Engineer: This site on a Micromonospora roadblock/LC7 domain-containing protein mixes charged helix residues, hydrophobic side chains and exposed backbone. How does an antibody Fv satisfy them all?

The target sequence is: MHVDTVMDTELRRLRRRRPEVAGTVLGGRDGMLISSDLPTTDATHLAALAAVSFGVGHQVAHTVRGGGFRESVVHTATGSVVTYPAGRHALLTLVTGADADLEALHVEARAVAERAGSAFDSQRVAVGATP

The starting Fv is: VH: EVQLVESGGGLIQPGGSLRLSCVVSGFTYISDRRSWIRQAPGKGLEWVSVIFFNGGTEYADSVKGRFTISRDSSQNTLYLQMNSLRAEDTAVYYCARHSMHHFAWGQGTLVTVSS VL: DIQMTQSPSPLSASVGDRVTITCQASQDIDGDLNWYQQKPGKAPKLLIHDANTLEAGVPSRFSGSGSGTDFTFTISSLQPEDIATYYCQQIDSDPWTFGGGTKVEIK

Backbone model:
Amino acid sequence: MHVDTVMDTELRRLRRRRPEVAGTVLGGRDGMLISSDLPTTDATHLAALAAVSFGVGHQVAHTVRGGGFRESVVHTATGSVVTYPAGRHALLTLVTGADADLEALHVEARAVAERAGSAFDSQRVAVGATP
Amino acid sequence: EVQLVESGGGLIQPGGSLRLSCVVSGFTYISDRRSWIRQAPGKGLEWVSVIFFNGGTEYADSVKGRFTISRDSSQNTLYLQMNSLRAEDTAVYYCARHSMHHFAWGQGTLVTVSS
Amino acid sequence: DIQMTQSPSPLSASVGDRVTITCQASQDIDGDLNWYQQKPGKAPKLLIHDANTLEAGVPSRFSGSGSGTDFTFTISSLQPEDIATYYCQQIDSDPWTFGGGTKVEIK
Repeated sequence: MHVDTVMDTELRRLRRRRPEVAGTVLGGRDGMLISSDLPTTDATHLAALAAVSFGVGHQVAHTVRGGGFRESVVHTATGSVVTYPAGRHALLTLVTGADADLEALHVEARAVAERAGSAFDSQRVAVGATP
Repeated sequence: EVQLVESGGGLIQPGGSLRLSCVVSGFTYISDRRSWIRQAPGKGLEWVSVIFFNGGTEYADSVKGRFTISRDSSQNTLYLQMNSLRAEDTAVYYCARHSMHHFAWGQGTLVTVSS
Repeated sequence: DIQMTQSPSPLSASVGDRVTITCQASQDIDGDLNWYQQKPGKAPKLLIHDANTLEAGVPSRFSGSGSGTDFTFTISSLQPEDIATYYCQQIDSDPWTFGGGTKVEIK
């Protein structure tokens, strides 16, 4: 299975397993959009915002000597937006509804983020030239 | 709105060569995979070839060794080089891009291989 | 390669009829299945992705169900504009193979 097929399959299957997830965004830590099931404008903005959230969260974790960044949660009036590290170079952002069980979601979402992010990391190492 | 426009089809004799082009416009995702799919007259859809984000390629057994998929990122263009054409390669050739549930197809270009 | 077996083909029905098309995968594909509508001279149009999710703008009379190996596409009340050939496509594993198609005709 090719690495970009792995990333999209992981996100599609997460949506099927977790109906409380209303949107997924896989983005680079530099803010580039890799893949999403959201409208392009929303996905592009969330990828950029996730990178900012990671940068701030990483520095906060370092400052308090709390280990590595684990996730960032933004609670909104209608649900939550959660950002997870995805391998070494990516971030997974999930948009959820108001009634989501975030503790259960975190367990599965971290595993999905690691698999999708590891697939992306492998692709970066393998590709020497741009397409 | 993603749009795909194929070109390069035409009438060619068996054993000939033809190069198809597909210009992709609009926003594309990095995980975007691009493919050629063909449809012989009155027949179903058959995938032909795919190129992945990392440059990897795959081919249907029926075209392997004769067809080459490639892309030019500077012009956002997908190509299919078709060599050693046979009568059974006669079809409408579609280019397509897929990322998550974002699927887009071109309108197709007709390739007719006939003596 | 994953083989996709689609039935019936062809299918004749009257306006207003419920139309059911099935697609069977040769191995478990979870819900990684798309349904397309193709009218003569046109490119295929995606109607349903991920087995049961309608594309934006697709009429609610279209629906999809199933998981694993057995999938169903339904038109709840056939309309004249639904005359087309319908294809399933698995998107679990490369190559992303298609079913053989079901041509839907009006009696």

Analyst: The structures and binding effects here all come from computation, not experiment. Numbering is sequential along each chain. Antibody residues carry VH or VL, and the others are the target's. Each mutant is compared with the template, the best design so far.

Engineer: Take VH Y29I + VH F52H + VL D30S. The tyrosine contacts L33, S35 and S36 and hydrogen-bonds to L38 and T40. The phenylalanine meets H2 and D4, and the aspartate pairs with R13 and R16. Does this strengthen binding?

Analyst: No, predicted binding stays roughly level, so the template stands. Isoleucine keeps only L33, and serine loses the salt bridges. New hydrogen bonds from histidine to H2 and D4, plus a VH R33 salt bridge to D8, may compensate.

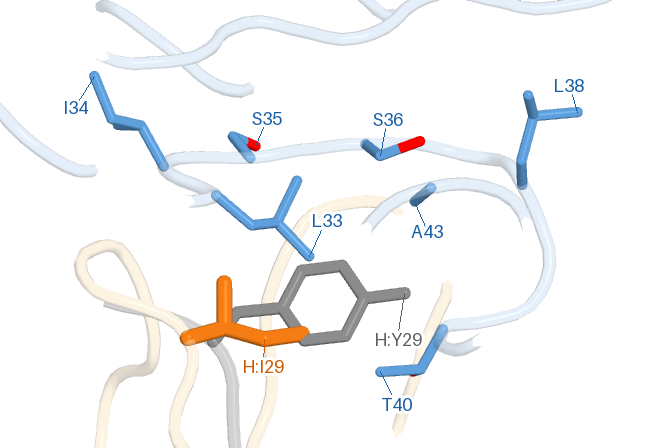
VH Y29I near L33 and T40, with the old side chain gray, the new one orange and target residues blue. The close-ups each come from a single predicted structure, whose polar contacts are dashed; a bond that most other predictions lack is treated as absent in the text.

Engineer: VH F53 touches D4 and Q123, and VH H101 touches D37. Does VH F53V + VH H101R attach better?

Analyst: No, it is predicted to attach less well. Valine keeps the same partners. Arginine bonds to the D37 backbone but sits near R15, so charge repulsion may contribute.

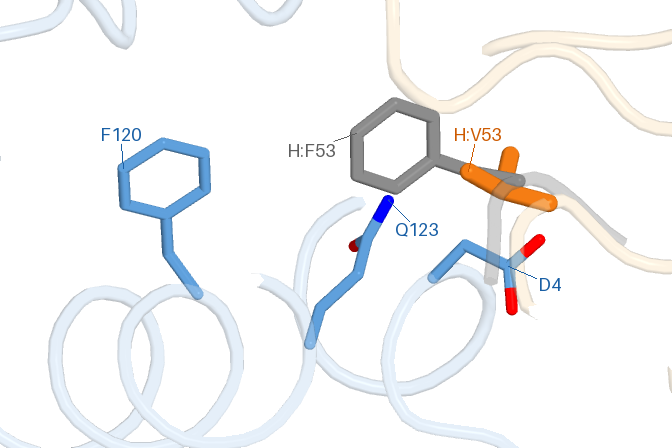
VH F53V beside D4, F120 and Q123.

Engineer: VH S31 hydrogen-bonds to I34 and S35, and VL D94 to T5. What follows from VH S31D + VL D94G?

Analyst: Greatly reduced predicted binding, with no reliable pose. An aspartate near D8 could be repelled, but the substitutions cannot be separated.

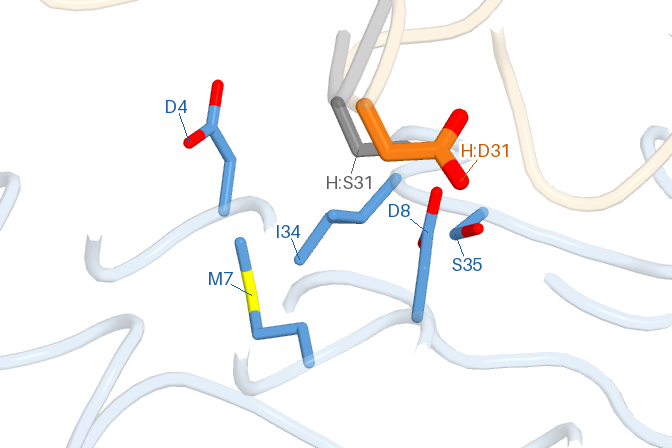
VH S31D, overlaid on the template's pose, near D8, I34 and S35.

Engineer: VH E58 hydrogen-bonds to H2, VL D30 pairs with R13 and R16, and VL D32 with those and R12. Is VH E58Y + VL D30Y + VL D32W an upgrade?

Analyst: It is a large predicted downgrade. VH Y58 finds no steady partner. The VL rings lie against R16 and R12, but the salt bridges vanish, including those from VL D50. These arginines probably need negative charge nearby.

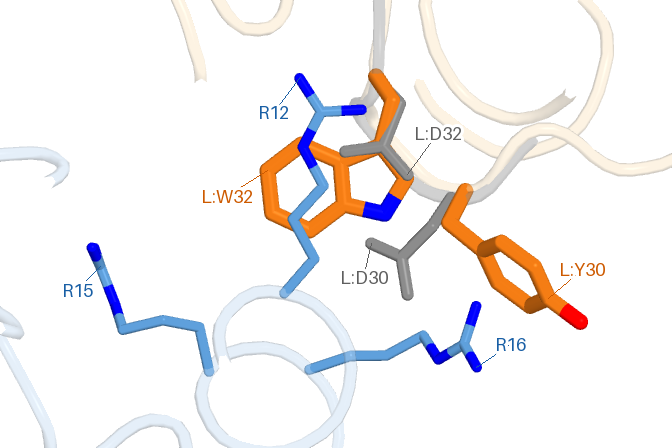
VL D32W + VL D30Y near R12 and R16, with the old binder overlaid on the new pose.

Engineer: Does VH E58Y + VH F103Y strengthen the hold? The glutamate bonds to H2, and the phenylalanine has no steady target contact.

Analyst: Yes, predicted binding strengthens, and this becomes the template. Neither tyrosine touches the target steadily, so contacts don't explain the gain. It does point to the VL substitutions as the previous mutant's trouble.

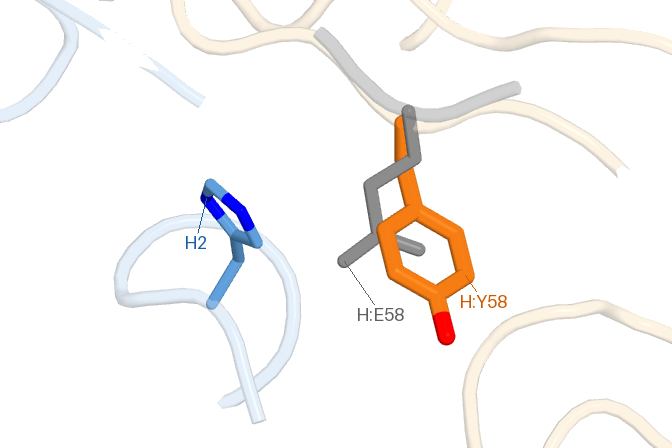
VH E58Y beside H2.

Engineer: VH Y29 now contacts L33, I34 and S35 and bonds to T40. VH M100 nestles among D8, L11, R12, S36 and D37. Does VH Y29L + VH M100N attach better?

Analyst: No, far less well in the model. Leucine keeps only L33, asparagine only D8 and S36, and VH H101 and VH H102 lose hydrogen bonds to target backbone. The shorter, polar asparagine probably fills methionine's niche poorly.

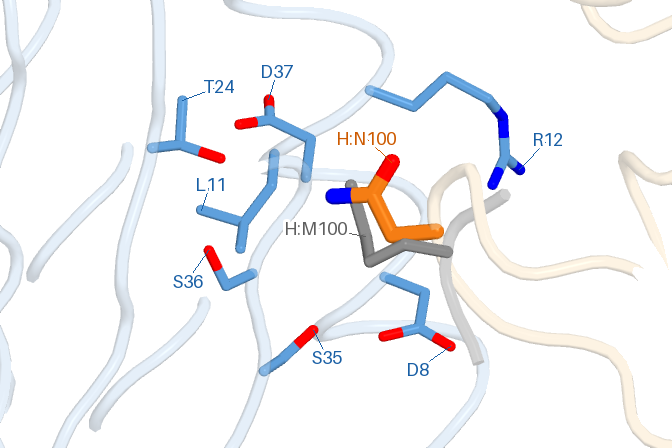
VH M100N among D8, L11, R12, S36 and D37.

Engineer: What about VH T57S + VH S99N + VL D30L? The threonine has no steady contact, the serine grazes D8 and S35, and the aspartate pairs with R13 and R16.

Analyst: Reduced predicted binding. VH S57 stays uninvolved, asparagine gains hydrogen bonds to I34, S35 and S36, and leucine touches R13 without salt bridges. Lost charge pairing may matter, although the mutant with VL D30S holds level.

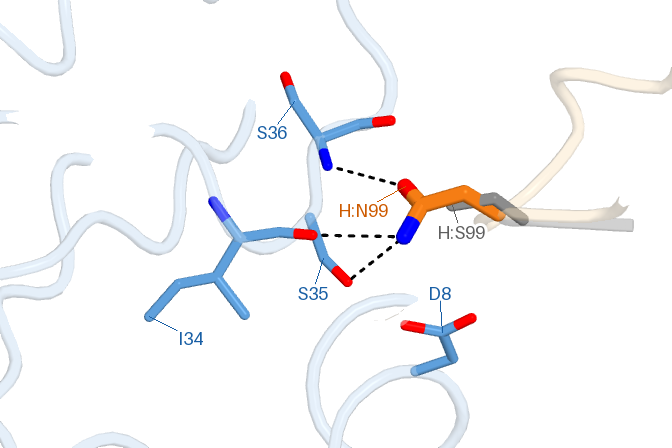
VH S99N near D8, I34, S35 and S36.

Engineer: Is VH R33K + VH F52L + VH M100R an upgrade? The original arginine lacks steady contact, the phenylalanine meets H2 and D4, and the methionine fills its niche.

Analyst: No, the prediction is a steep downgrade without a trustworthy pose. Forcing a positive charge between L11 and R12 is one plausible cause.

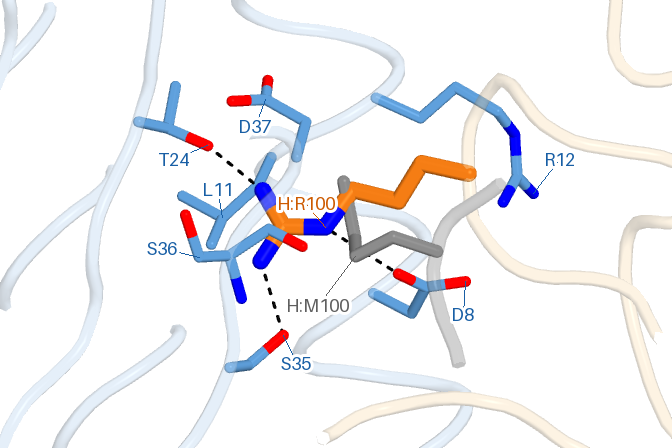
VH M100R near D8, L11, R12 and D37.

Engineer: VH F53 touches D4 and Q123, VH N54 touches Q123, and VL N52 has no steady partner. Does VH F53W + VH N54S + VL N52D strengthen binding?

Analyst: Yes, predicted binding strengthens, making this the template. Tryptophan spreads across F120, Q123, R124 and V127, serine hydrogen-bonds to D4, and VL D52 remains without steady contact. The broader ring plausibly buries more helix surface, though no substitution is isolated.

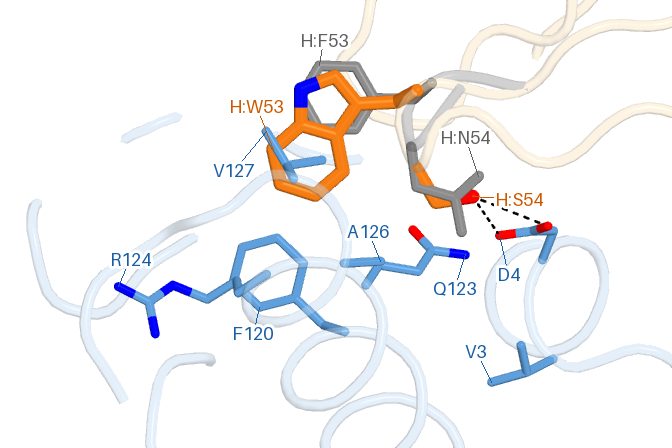
VH F53W + VH N54S near D4, F120, Q123, R124 and V127.

Engineer: VH Y29 reaches from L33 to T40, and VH F52 now touches D4 and T5. Does VH Y29L + VH F52H attach better?

Analyst: No, predicted attachment is much poorer. Leucine keeps L33 and S35 but loses T40, and histidine touches only D4. Tyrosine's reach and hydroxyl may matter, yet the mutant with VH Y29I loses that bond and holds level, so context counts.

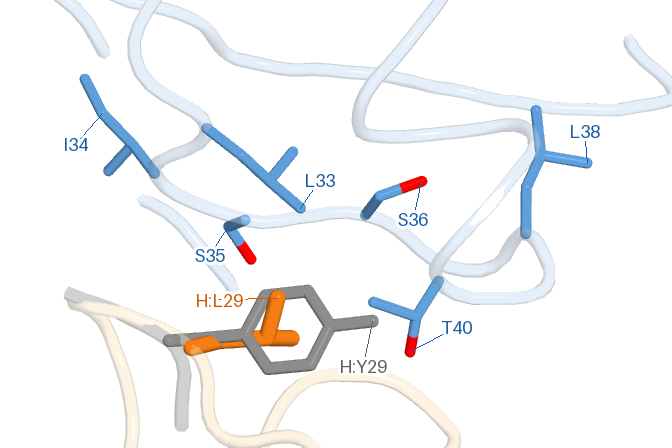
VH Y29L near L33, S35 and T40.

Engineer: VH W53 covers the F120 patch, VH S54 bonds to D4, and VH G56 grazes D4. What does VH W53Y + VH S54T + VH G56L do?

Analyst: It reduces predicted binding. Threonine keeps the D4 bond and adds A126, and leucine reaches H2, but tyrosine only brushes Q123. The lost coverage is the likeliest cost.

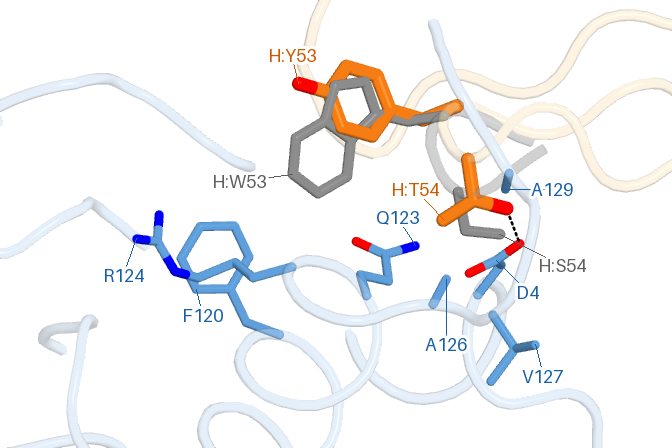
VH S54T + VH W53Y near D4, F120, Q123 and A126.

Engineer: VH I30 lies against M32 and I34, pairing backbones with I34, while VL D50 forms a salt bridge with R12. Is VH I30S + VL D50S an upgrade?

Analyst: It is a major predicted downgrade. The pose shifts, VH S30 bonds to S36 and T40, and VL S50 merely skims R16. VH F27 and VH Y29 leave L33. Losing both hydrophobic and charged anchors probably lets the Fv slide.

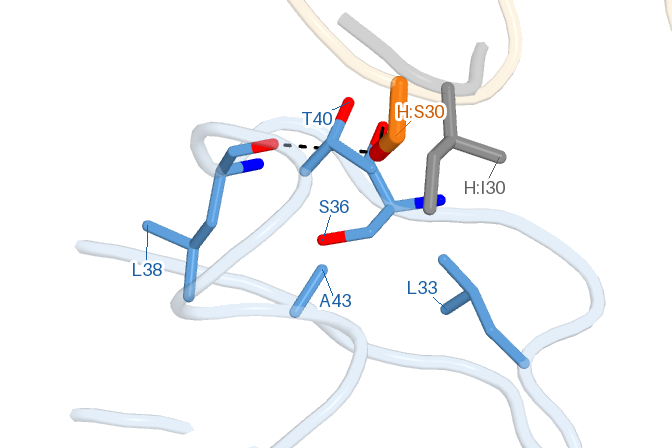
VH I30S near L33, S36 and T40, with the old binder overlaid on the new pose.

Engineer: VH Y29 bonds to T40, and VH Y58 now rests against H2. Does VH Y29H + VH Y58R strengthen the hold?

Analyst: No, predicted binding weakens sharply. Histidine touches L33 and S36 but not T40, and arginine has no steady partner. VH W53 also loses R124 and VH S54 its D4 bond, suggesting the disturbance spreads.

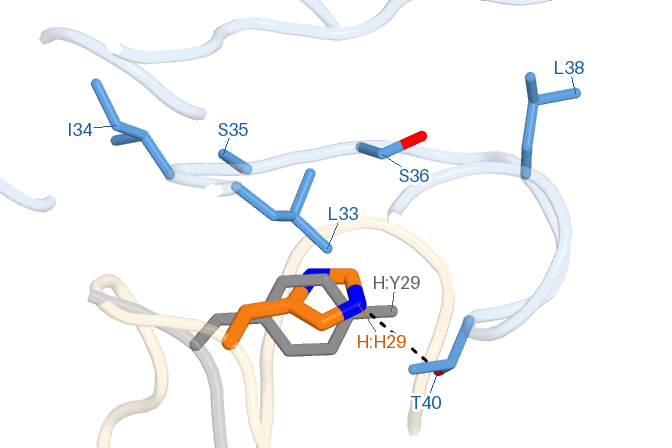
VH Y29H near L33, S36 and T40.

Engineer: VH S31 bonds to D8, I34 and S35, and VH M100 sits against L11 and its neighbours. Does VH S31T + VH M100H attach better?

Analyst: No, far less well by prediction. Histidine keeps methionine's partners and adds hydrogen bonds, but threonine loses I34 and bonds to S36. The pose shifts, taking VH F27 and VH Y29 off L33. Extra bonds apparently cannot offset the displaced loop.

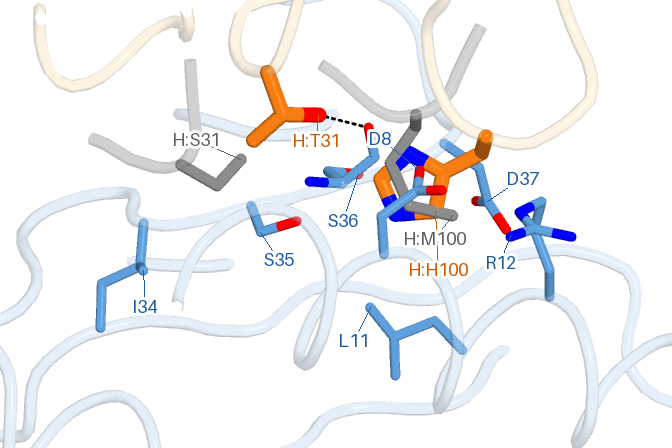
VH M100H + VH S31T near D8, L11, I34, S35 and S36.

Engineer: VL I29 grazes R13, and VL D50 pairs with R12. What comes of VL I29Q + VL D50E?

Analyst: Greatly reduced predicted binding. Glutamine makes no steady contact, glutamate touches R16 instead of R12, and the pose shifts. Carboxylate placement may matter as much as charge, though glutamine could also unsettle its loop.

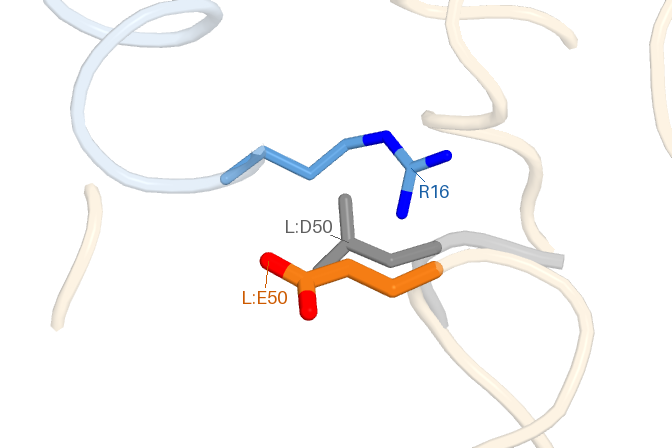
VL D50E beside R16, with the old binder overlaid on the new pose.

Engineer: Which design comes out best?

Analyst: The one carrying VH F53W + VH N54S + VH E58Y + VH F103Y + VL N52D. It is predicted to bind far better than the start, with a confidently modelled interface.

Its sequence is: VH: EVQLVESGGGLIQPGGSLRLSCVVSGFTYISDRRSWIRQAPGKGLEWVSVIFWSGGTYYADSVKGRFTISRDSSQNTLYLQMNSLRAEDTAVYYCARHSMHHYAWGQGTLVTVSS VL: DIQMTQSPSPLSASVGDRVTITCQASQDIDGDLNWYQQKPGKAPKLLIHDADTLEAGVPSRFSGSGSGTDFTFTISSLQPEDIATYYCQQIDSDPWTFGGGTKVEIK

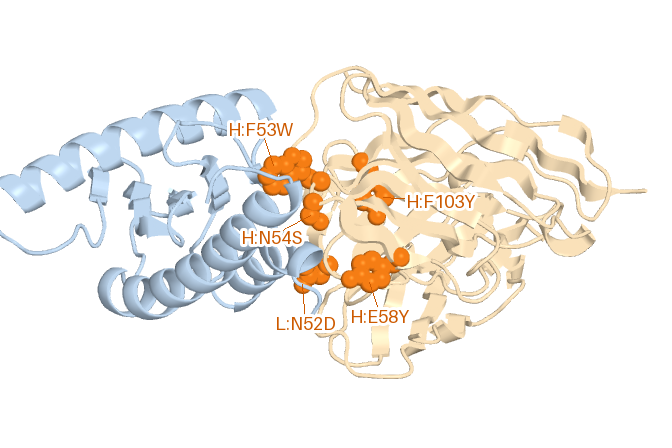
The final complex, with the target pale blue, the binder pale orange and side chains differing from the start as orange spheres.

Engineer: So what does this target want?

Analyst: The predictions favor aromatic VH F27 and VH Y29 against L33 and T40, hydrophobic VH I30 against M32 and I34, and small VH S31 bonded to the I34 backbone. They favor flexible, nonpolar VH M100 beside L11, broad VH W53 across F120 and V127, and a VH S54 hydroxyl for D4. Aspartates at VL 32, 50 and 92 suit R12 and R13, while VL 30 appears more negotiable.

They disfavor stripping that acidic cluster, placing arginine at VH 100 or 101, and trading packing for extra hydrogen bonds. Since every mutant combines substitutions, these preferences for individual positions remain inferences.